Engineer: The target is Coil containing protein: MSFYKQAQKQAVAIKIGDRFFCGFGKKQRVQTAWSLAGANLYLSIYDEKVKEILATLETKKKKPEIIFVEVAA

The starting nanobody, numbered sequentially along its chain, is: QLQLVESGGGLVQPGGSLRLSCEASGSVSSILRTAWYRQAPGKQRELVAWIESGGNASYADSVKGRFTISRDNAKNTVYLQMNSLRPEDTAIYYCAALSRSLQTYILHWGKGTPVTVSS

Predicted starting complex, target first:
Amino acid sequence: MSFYKQAQKQAVAIKIGDRFFCGFGKKQRVQTAWSLAGANLYLSIYDEKVKEILATLETKKKKPEIIFVEVAA
Amino acid sequence: QLQLVESGGGLVQPGGSLRLSCEASGSVSSILRTAWYRQAPGKQRELVAWIESGGNASYADSVKGRFTISRDNAKNTVYLQMNSLRPEDTAIYYCAALSRSLQTYILHWGKGTPVTVSS
């Protein structure tokens, strides 16, 4: 076994209360899904869209929360 | 452990069709959704289509009406039927499965299958 740590990669979903963010609809209406299966999944927290979405959700007073999803080695 | 193997990629002329397959093996009962992503050289990997375990299918705007995702549960295989192919569809196509194990969600990737759309 190598002594070197492998960096853990994590994908990201955005939680709003007990639901998951899955896009903006007409008039920028926030759409949500009941489970992670329907959620928008972003491949990195550093995805520029994640910052933009979080800012938009906070402007709409939705209180978004980042959920990390493990990526299999 | 969950493993994903893509197949069906190749060289095709514009306007042509291909069907990609993603066969899952191992802990397949834990899969919540299976998705196709693609990555062209120098670009970020992008979501193309996905199918939830309940059968609901979704598509990126760029492929709606041309691509169809489907699942054969008996074979643990998810398909991507790609019609009316364009040069901009050229990419390595990756299968990804989101699974749930107890309280953990894990994203699994296949190794990819290359698709080239060119005259």

Analyst: All structures and binding effects here come from computation, not measurement.

Engineer: What does p.Arg33Glu/p.Glu52Leu do to the nanobody?

Analyst: The modelled interaction gets much weaker. In the starting binder, Arg33 of CDR1 hydrogen-bonds to the backbone of target Ala37 and Ala39, and both it and Glu52 of CDR2 rest against that Ala37. The variant has no reliable pose. Glutamate cannot donate hydrogen bonds as arginine does, which may explain the loss.

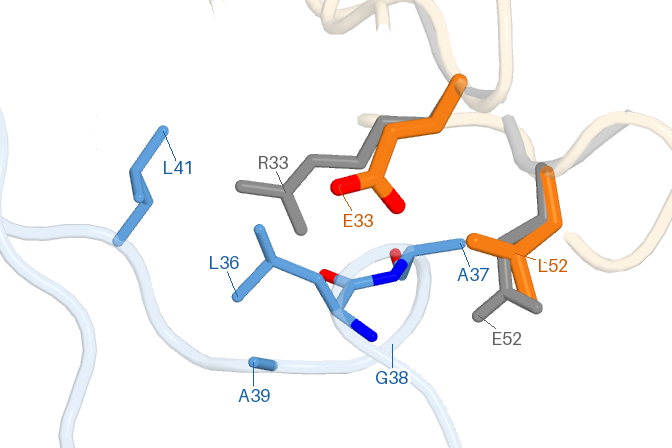
The p.Arg33Glu/p.Glu52Leu swaps are laid onto the earlier pose near target Ala37 and Ala39, with old side chains gray, new ones orange and target residues blue. Each close-up shows one of several predicted models, with close polar atoms joined by dashes; the text goes by what most predictions agree on, which may be fewer bonds.

Engineer: What about p.Tyr105Lys/p.Leu107Pro, in CDR3?

Analyst: Predicted binding is far weaker. Binder Tyr105 and Leu107 originally lie against target Leu36 and Leu41, respectively. Both make backbone hydrogen bonds with target Glu70, and Leu107 also bonds with target Ala72. The new placement is uncertain, but proline lacks a backbone NH and could disrupt this pairing.

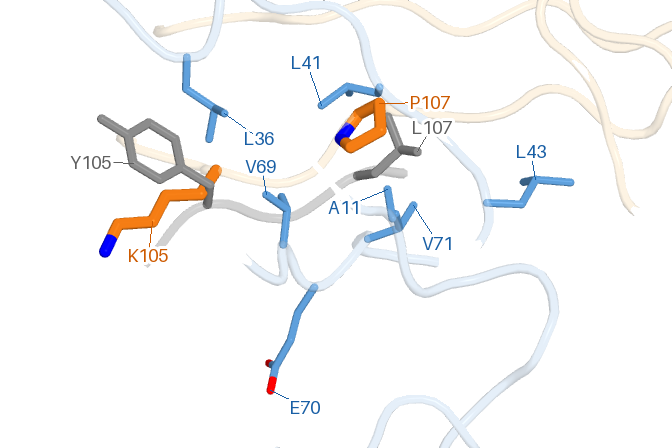
The p.Tyr105Lys/p.Leu107Pro swaps appear with target Leu36, Leu41 and Glu70.

Engineer: And p.Leu32Tyr/p.Leu107Val?

Analyst: This design is much weaker in the model, with no dependable pose. Binder Leu32, in CDR1, only grazes target Ala37, and tyrosine may not fit there. Valine is shorter than binder Leu107 and might fail to reach target Leu41.

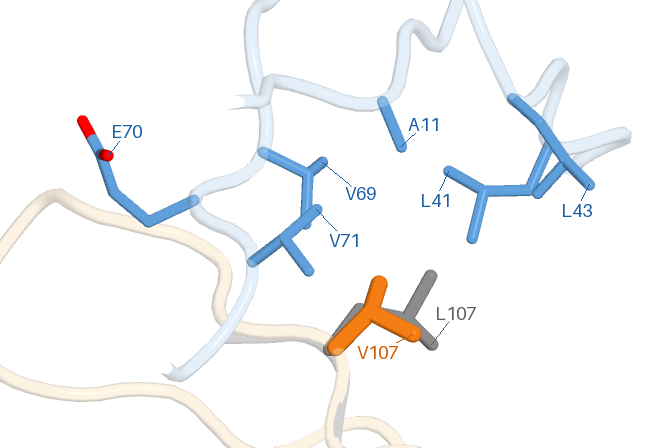
The p.Leu107Val swap is overlaid on the earlier pose beside target Leu41 and Glu70.

Engineer: How does p.Ile106Leu/p.Leu107Tyr fare?

Analyst: The modelled interaction weakens. In the current lead, these CDR3 neighbours touch target Ala72 and Leu41, respectively. Their new contacts cannot be assigned, though a larger ring with a polar tip may suit that nonpolar spot less well than binder Leu107.

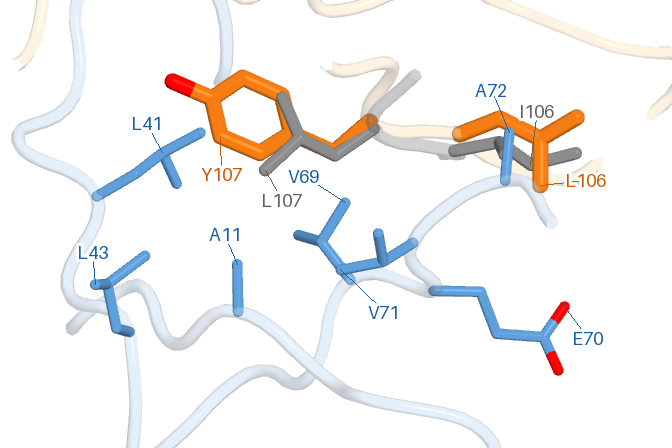
The p.Ile106Leu/p.Leu107Tyr swaps are shown with target Leu41 and Ala72.

Engineer: What happens with p.Tyr105Ile/p.Ile106Lys?

Analyst: A much weaker interaction is predicted. The binder gives up an aromatic ring against target Leu36 and puts a charge at the position that meets target Ala72. Either could spoil nonpolar packing, but there is no trustworthy pose to show it.

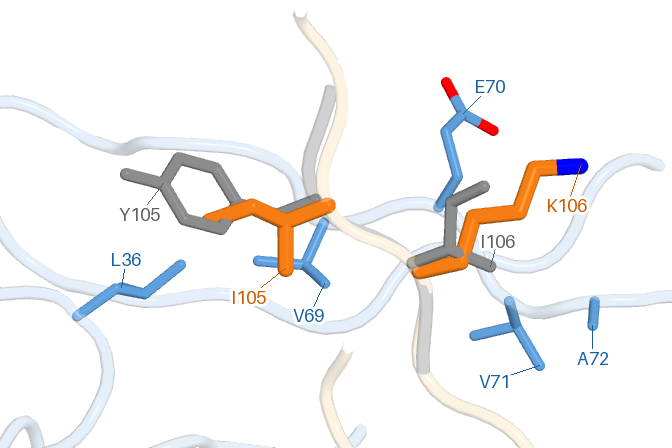
The p.Tyr105Ile/p.Ile106Lys swaps are superimposed on the earlier pose near target Leu36 and Ala72.

Engineer: And p.Arg33Tyr/p.Thr104Arg?

Analyst: Computed binding gets weaker, and the binder's placement is unresolved. Its Thr104, in CDR3, starts out just brushing target Glu70, so there is little contact to lose there. The likelier cost is removing binder Arg33, whose bonds to the target backbone tyrosine may not reproduce.

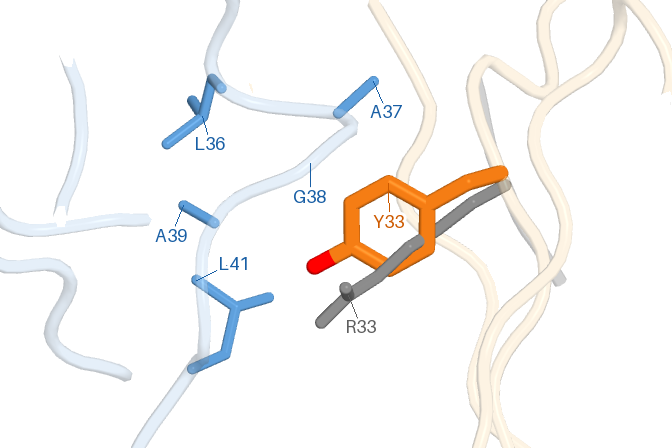
The p.Arg33Tyr swap is drawn with target Ala37 and Ala39.

Engineer: What comes of p.Arg33Leu/p.Tyr105Phe?

Analyst: The modelled interaction becomes far weaker. No clear pose emerges, but phenylalanine retains a ring that could cover target Leu36, whereas a leucine side chain cannot hydrogen-bond to target Ala37 or Ala39. That casts suspicion on the swap at binder position 33.

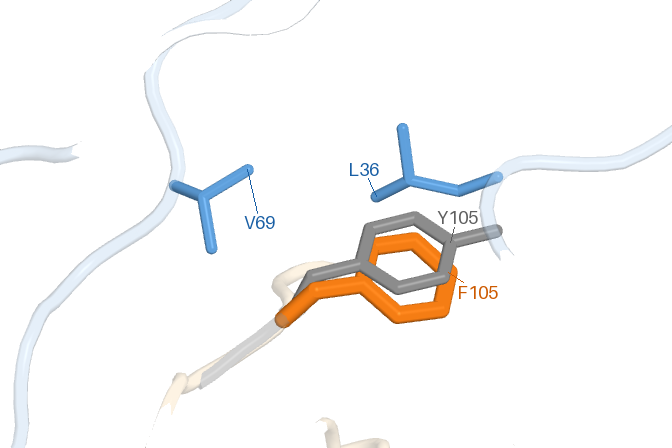
The p.Tyr105Phe swap is laid onto the earlier pose beside target Leu36 and Val69.

Engineer: How about p.Ile106Tyr/p.His108Val?

Analyst: It greatly weakens predicted binding. Both original CDR3 residues lean on target Ala72. Enlarging one and shrinking the other might upset the fit around that small residue, though the variant cannot be placed with confidence.

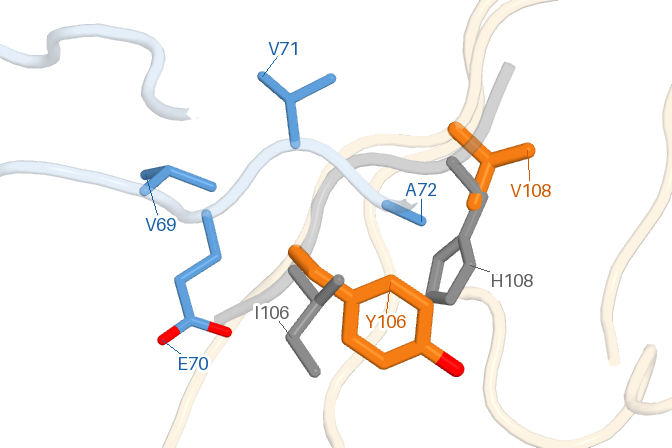
The p.Ile106Tyr/p.His108Val swaps appear near target Val71 and Ala72.

Engineer: What does p.Ile106Val/p.Leu107Val give?

Analyst: A much weaker modelled interaction, without a settled pose. Both binder side chains stay nonpolar, but each loses a carbon. Their contacts with target Ala72 and Leu41 may depend on reach and shape as well as hydrophobicity.

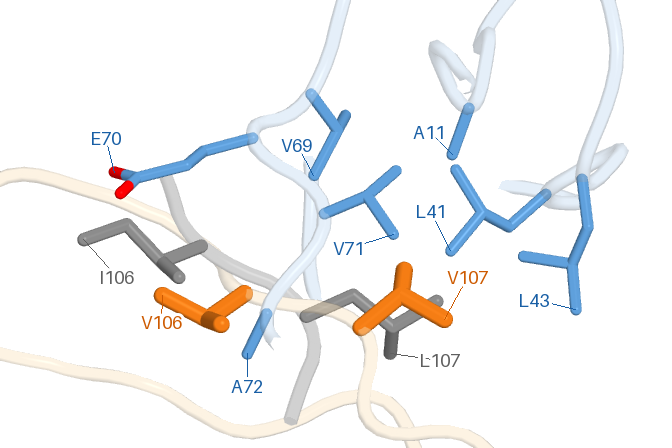
The p.Ile106Val/p.Leu107Val swaps are shown with target Leu41 and Ala72.

Engineer: And p.Glu52Leu/p.Tyr105Phe?

Analyst: The modelled interaction gets much stronger, and this becomes the current lead, with both swaps carried forward. Binder Leu52 sits against target Ala37, as glutamate did. Binder Phe105 keeps the contact with target Leu36 and the backbone bond with target Glu70.

The unchanged contacts do not explain the gain, although leucine plausibly suits an alanine surface better than a charged group that must shed water. Each swap also occurs in an earlier, much weaker design lacking binder Arg33, which suggests that the arginine matters.

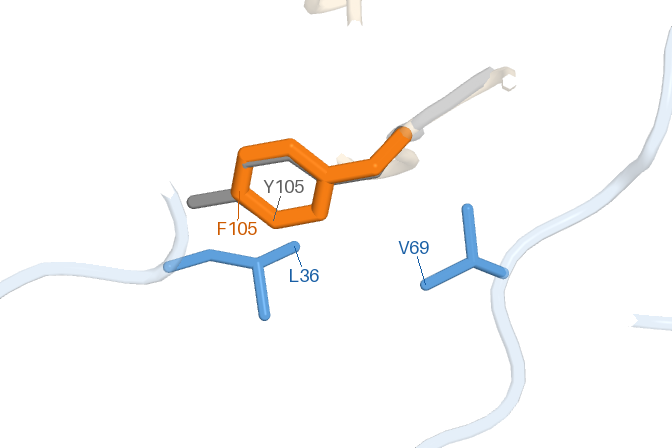
The p.Tyr105Phe swap is drawn beside target Leu36 and Val69.

Engineer: From that lead, what does p.Leu98Phe/p.Phe105Tyr do?

Analyst: Predicted binding becomes far weaker. In CDR3, Leu98 touches target Leu36, while Phe98 also reaches target Ala37, Leu41 and Val69. Binder Tyr105 still meets target Leu36 but lacks the backbone bond to Glu70, and binder Leu32 replaces Arg33 in packing against target Ala37. The added bulk at 98 may push CDR3 out of position.

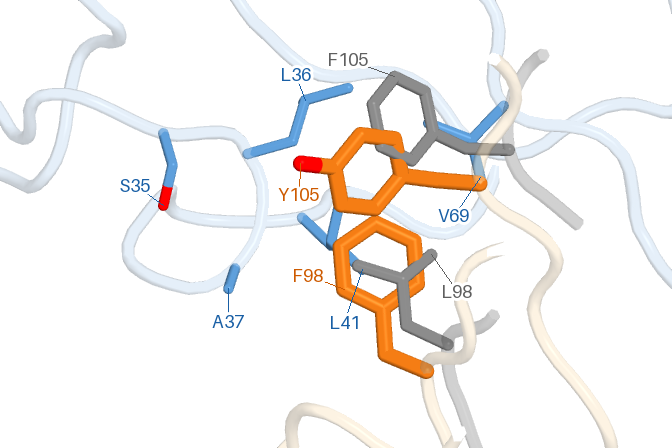
The p.Leu98Phe/p.Phe105Tyr swaps appear among target Leu36, Ala37, Leu41 and Val69.

Engineer: What about p.Arg33Glu/p.Leu98Phe?

Analyst: The computed interaction is much weaker, and the binder shifts. Its Glu33 lies against target Ser35 and Leu36, bonding to the backbone of Leu36 and Ala37 instead of Ala37 and Ala39. Binder Phe98 touches target Leu36 and Ala37, while binder Leu52 loses Ala37.

In the binder framework, Tyr37 and Arg45 move from target Leu43 to Tyr4, and Trp50 gains a hydrogen bond to target Ser35. These new contacts apparently fail to compensate for the old arrangement.

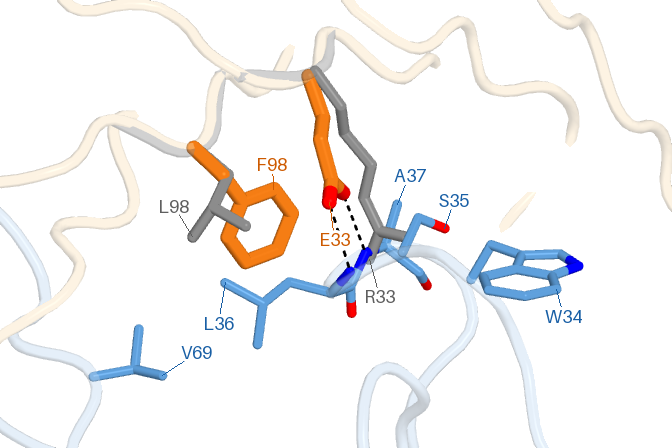
The p.Arg33Glu/p.Leu98Phe swaps are shown near target Ser35, Leu36 and Ala37, with the old binder laid onto the new pose.

Engineer: How does p.Leu98Phe/p.Thr104Arg turn out?

Analyst: Modelled binding is weaker than the current lead's. Binder Arg104 forms a salt bridge with target Glu70, where threonine had no steady contact. Binder Phe98 again spreads from target Leu36 to Ala37, Leu41 and Val69, and target Ala37 loses binder Leu52 while gaining Leu32. Crowding by the ring may outweigh the charge pairing.

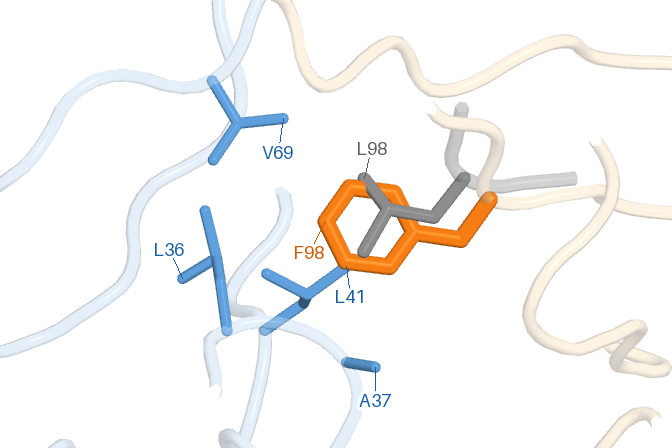
The p.Leu98Phe swap is drawn with target Leu36, Ala37, Leu41 and Val69.

Engineer: And p.Thr104Arg/p.Phe105Tyr?

Analyst: The modelled interaction gets stronger, making this the current lead, with Leu52, Arg104 and the restored Tyr105. Binder Arg104 gains the salt bridge to target Glu70, while Tyr105 keeps both the backbone bond to that residue and the contact with target Leu36. Binder Leu32 takes over packing against target Ala37 from Arg33, which retains its hydrogen bonds.

The salt bridge is a plausible source of the gain, though neither swap is isolated. Each gives a weaker prediction when paired with Phe98, which points to that ring as the liability.

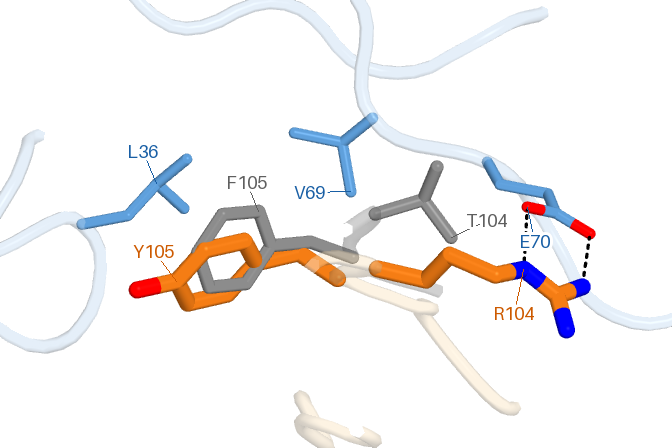
The p.Thr104Arg/p.Phe105Tyr swaps appear with target Leu36, Val69 and Glu70.

Engineer: What does p.Leu98Phe/p.Ile106Lys do to this lead?

Analyst: It makes predicted binding much weaker. Binder Phe98 makes the same broad contacts, while Lys106 keeps only target Glu70, where isoleucine touched both Glu70 and Ala72. The binder's Leu52 leaves target Ala37, its Leu107 leaves target Leu41, and its Tyr105 loses the backbone bond. The ring may be displacing other contacts, and lysine could add to the cost.

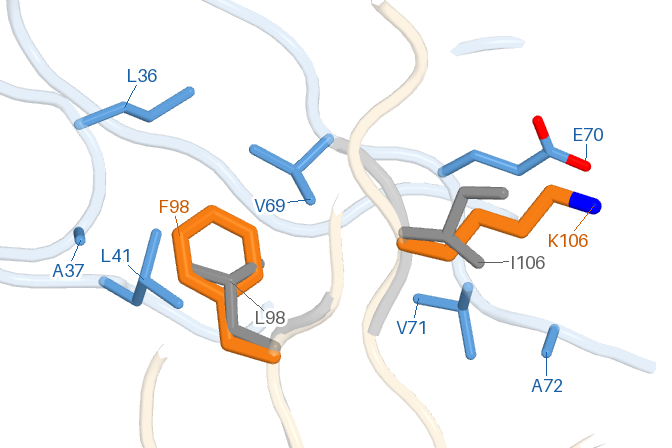
The p.Leu98Phe/p.Ile106Lys swaps are shown with target Leu36, Leu41, Glu70 and Ala72.

Engineer: What happens with p.Tyr105Trp/p.Leu107His?

Analyst: The interaction is far weaker in the model, and the new contacts are uncertain. Tryptophan may be too large where binder Tyr105 meets target Leu36, and histidine is a polar replacement for the leucine against target Leu41. Either could disturb the backbone pairing.

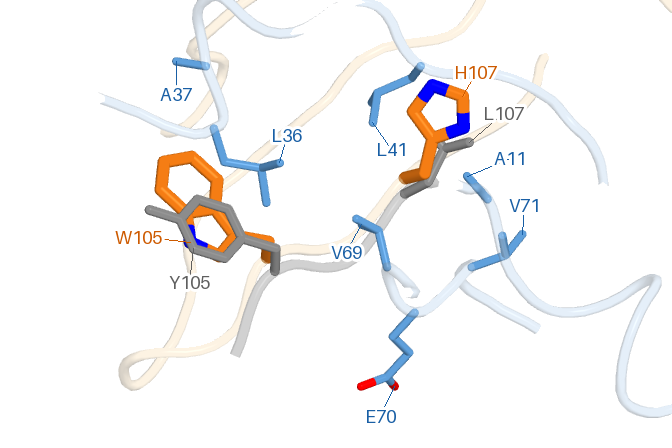
The p.Tyr105Trp/p.Leu107His swaps are drawn near target Leu36, Leu41 and Glu70.

Engineer: And p.Leu52Trp/p.Leu107Gln?

Analyst: Computed binding weakens sharply, leaving no convincing pose. The binder loses leucines that meet target Ala37 and Leu41. Tryptophan might crowd the first site, while glutamine's amide probably suits the second poorly.

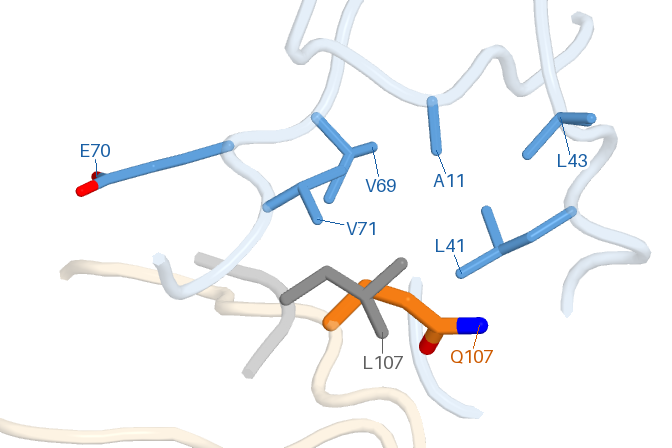
The p.Leu107Gln swap appears with target Leu41, Leu43 and Glu70.

Engineer: How does p.Arg104Leu/p.Tyr105Pro fare?

Analyst: The modelled interaction is much weaker. Binder Leu104 loses the salt bridge and only skims target Ile67 and Phe68. Binder Pro105 still touches target Leu36, but the backbone bond to Glu70 disappears, consistent with proline's missing NH.

Elsewhere, binder Leu107 moves from target Leu41 to Val71, binder Arg33 picks up Leu41, and binder Leu32 and Leu98 lose their packing. Releasing both holds on target Glu70 may let the loop slip.

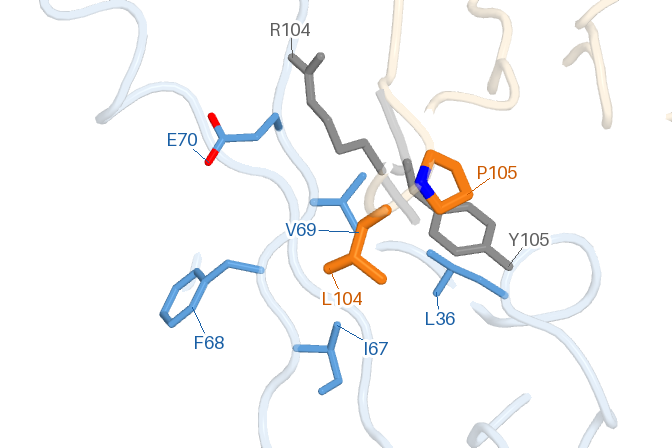
The p.Arg104Leu/p.Tyr105Pro swaps are shown with target Leu36, Ile67, Phe68 and Glu70.

Engineer: Which design is best overall?

Analyst: The one carrying p.Glu52Leu/p.Thr104Arg relative to the start. Its predicted interaction is much stronger than the starting nanobody's, with moderate confidence in the interface. Its sequence is: QLQLVESGGGLVQPGGSLRLSCEASGSVSSILRTAWYRQAPGKQRELVAWILSGGNASYADSVKGRFTISRDNAKNTVYLQMNSLRPEDTAIYYCAALSRSLQRYILHWGKGTPVTVSS

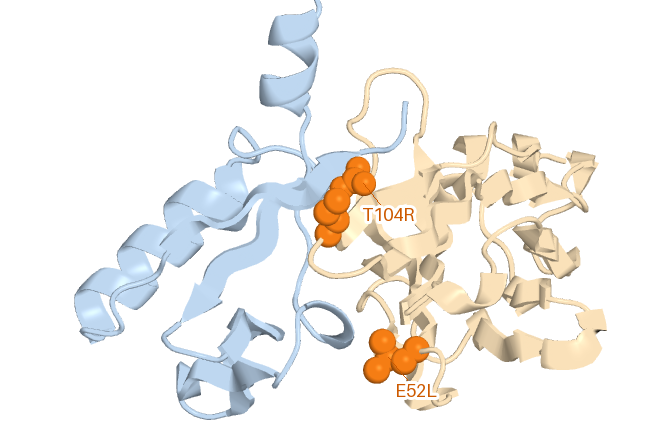
The whole final complex shows the target in pale blue and the binder in pale orange, with the side chains changed by p.Glu52Leu/p.Thr104Arg as orange spheres.

Engineer: What does this target want from a binder?

Analyst: The predictions favor a CDR3 whose backbone pairs with target Glu70 and Ala72 through binder positions 105 and 107. They favor tyrosine or phenylalanine at 105 and leucine at 98 against target Leu36, leucine at 107 against target Leu41, and arginine at 104 to meet the charge of target Glu70. Binder Ile106 and His108 cover target Ala72.

Outside CDR3, they favor binder Arg33 for hydrogen bonds to the backbone of target Ala37 and Ala39, with leucines at binder positions 32 and 52 against Ala37. Framework Tyr37, Arg45 and Trp109 cover target Leu43, though alternatives there are untested.

Because the swaps come in pairs, individual preferences remain inferences. With that limit, the predictions argue against replacing binder Arg33 or Leu107, and against phenylalanine at 98, lysine at 106 or proline where the backbones pair. They favor side chains that preserve the existing hydrogen bonds and packing over larger ones that simply touch more of the target.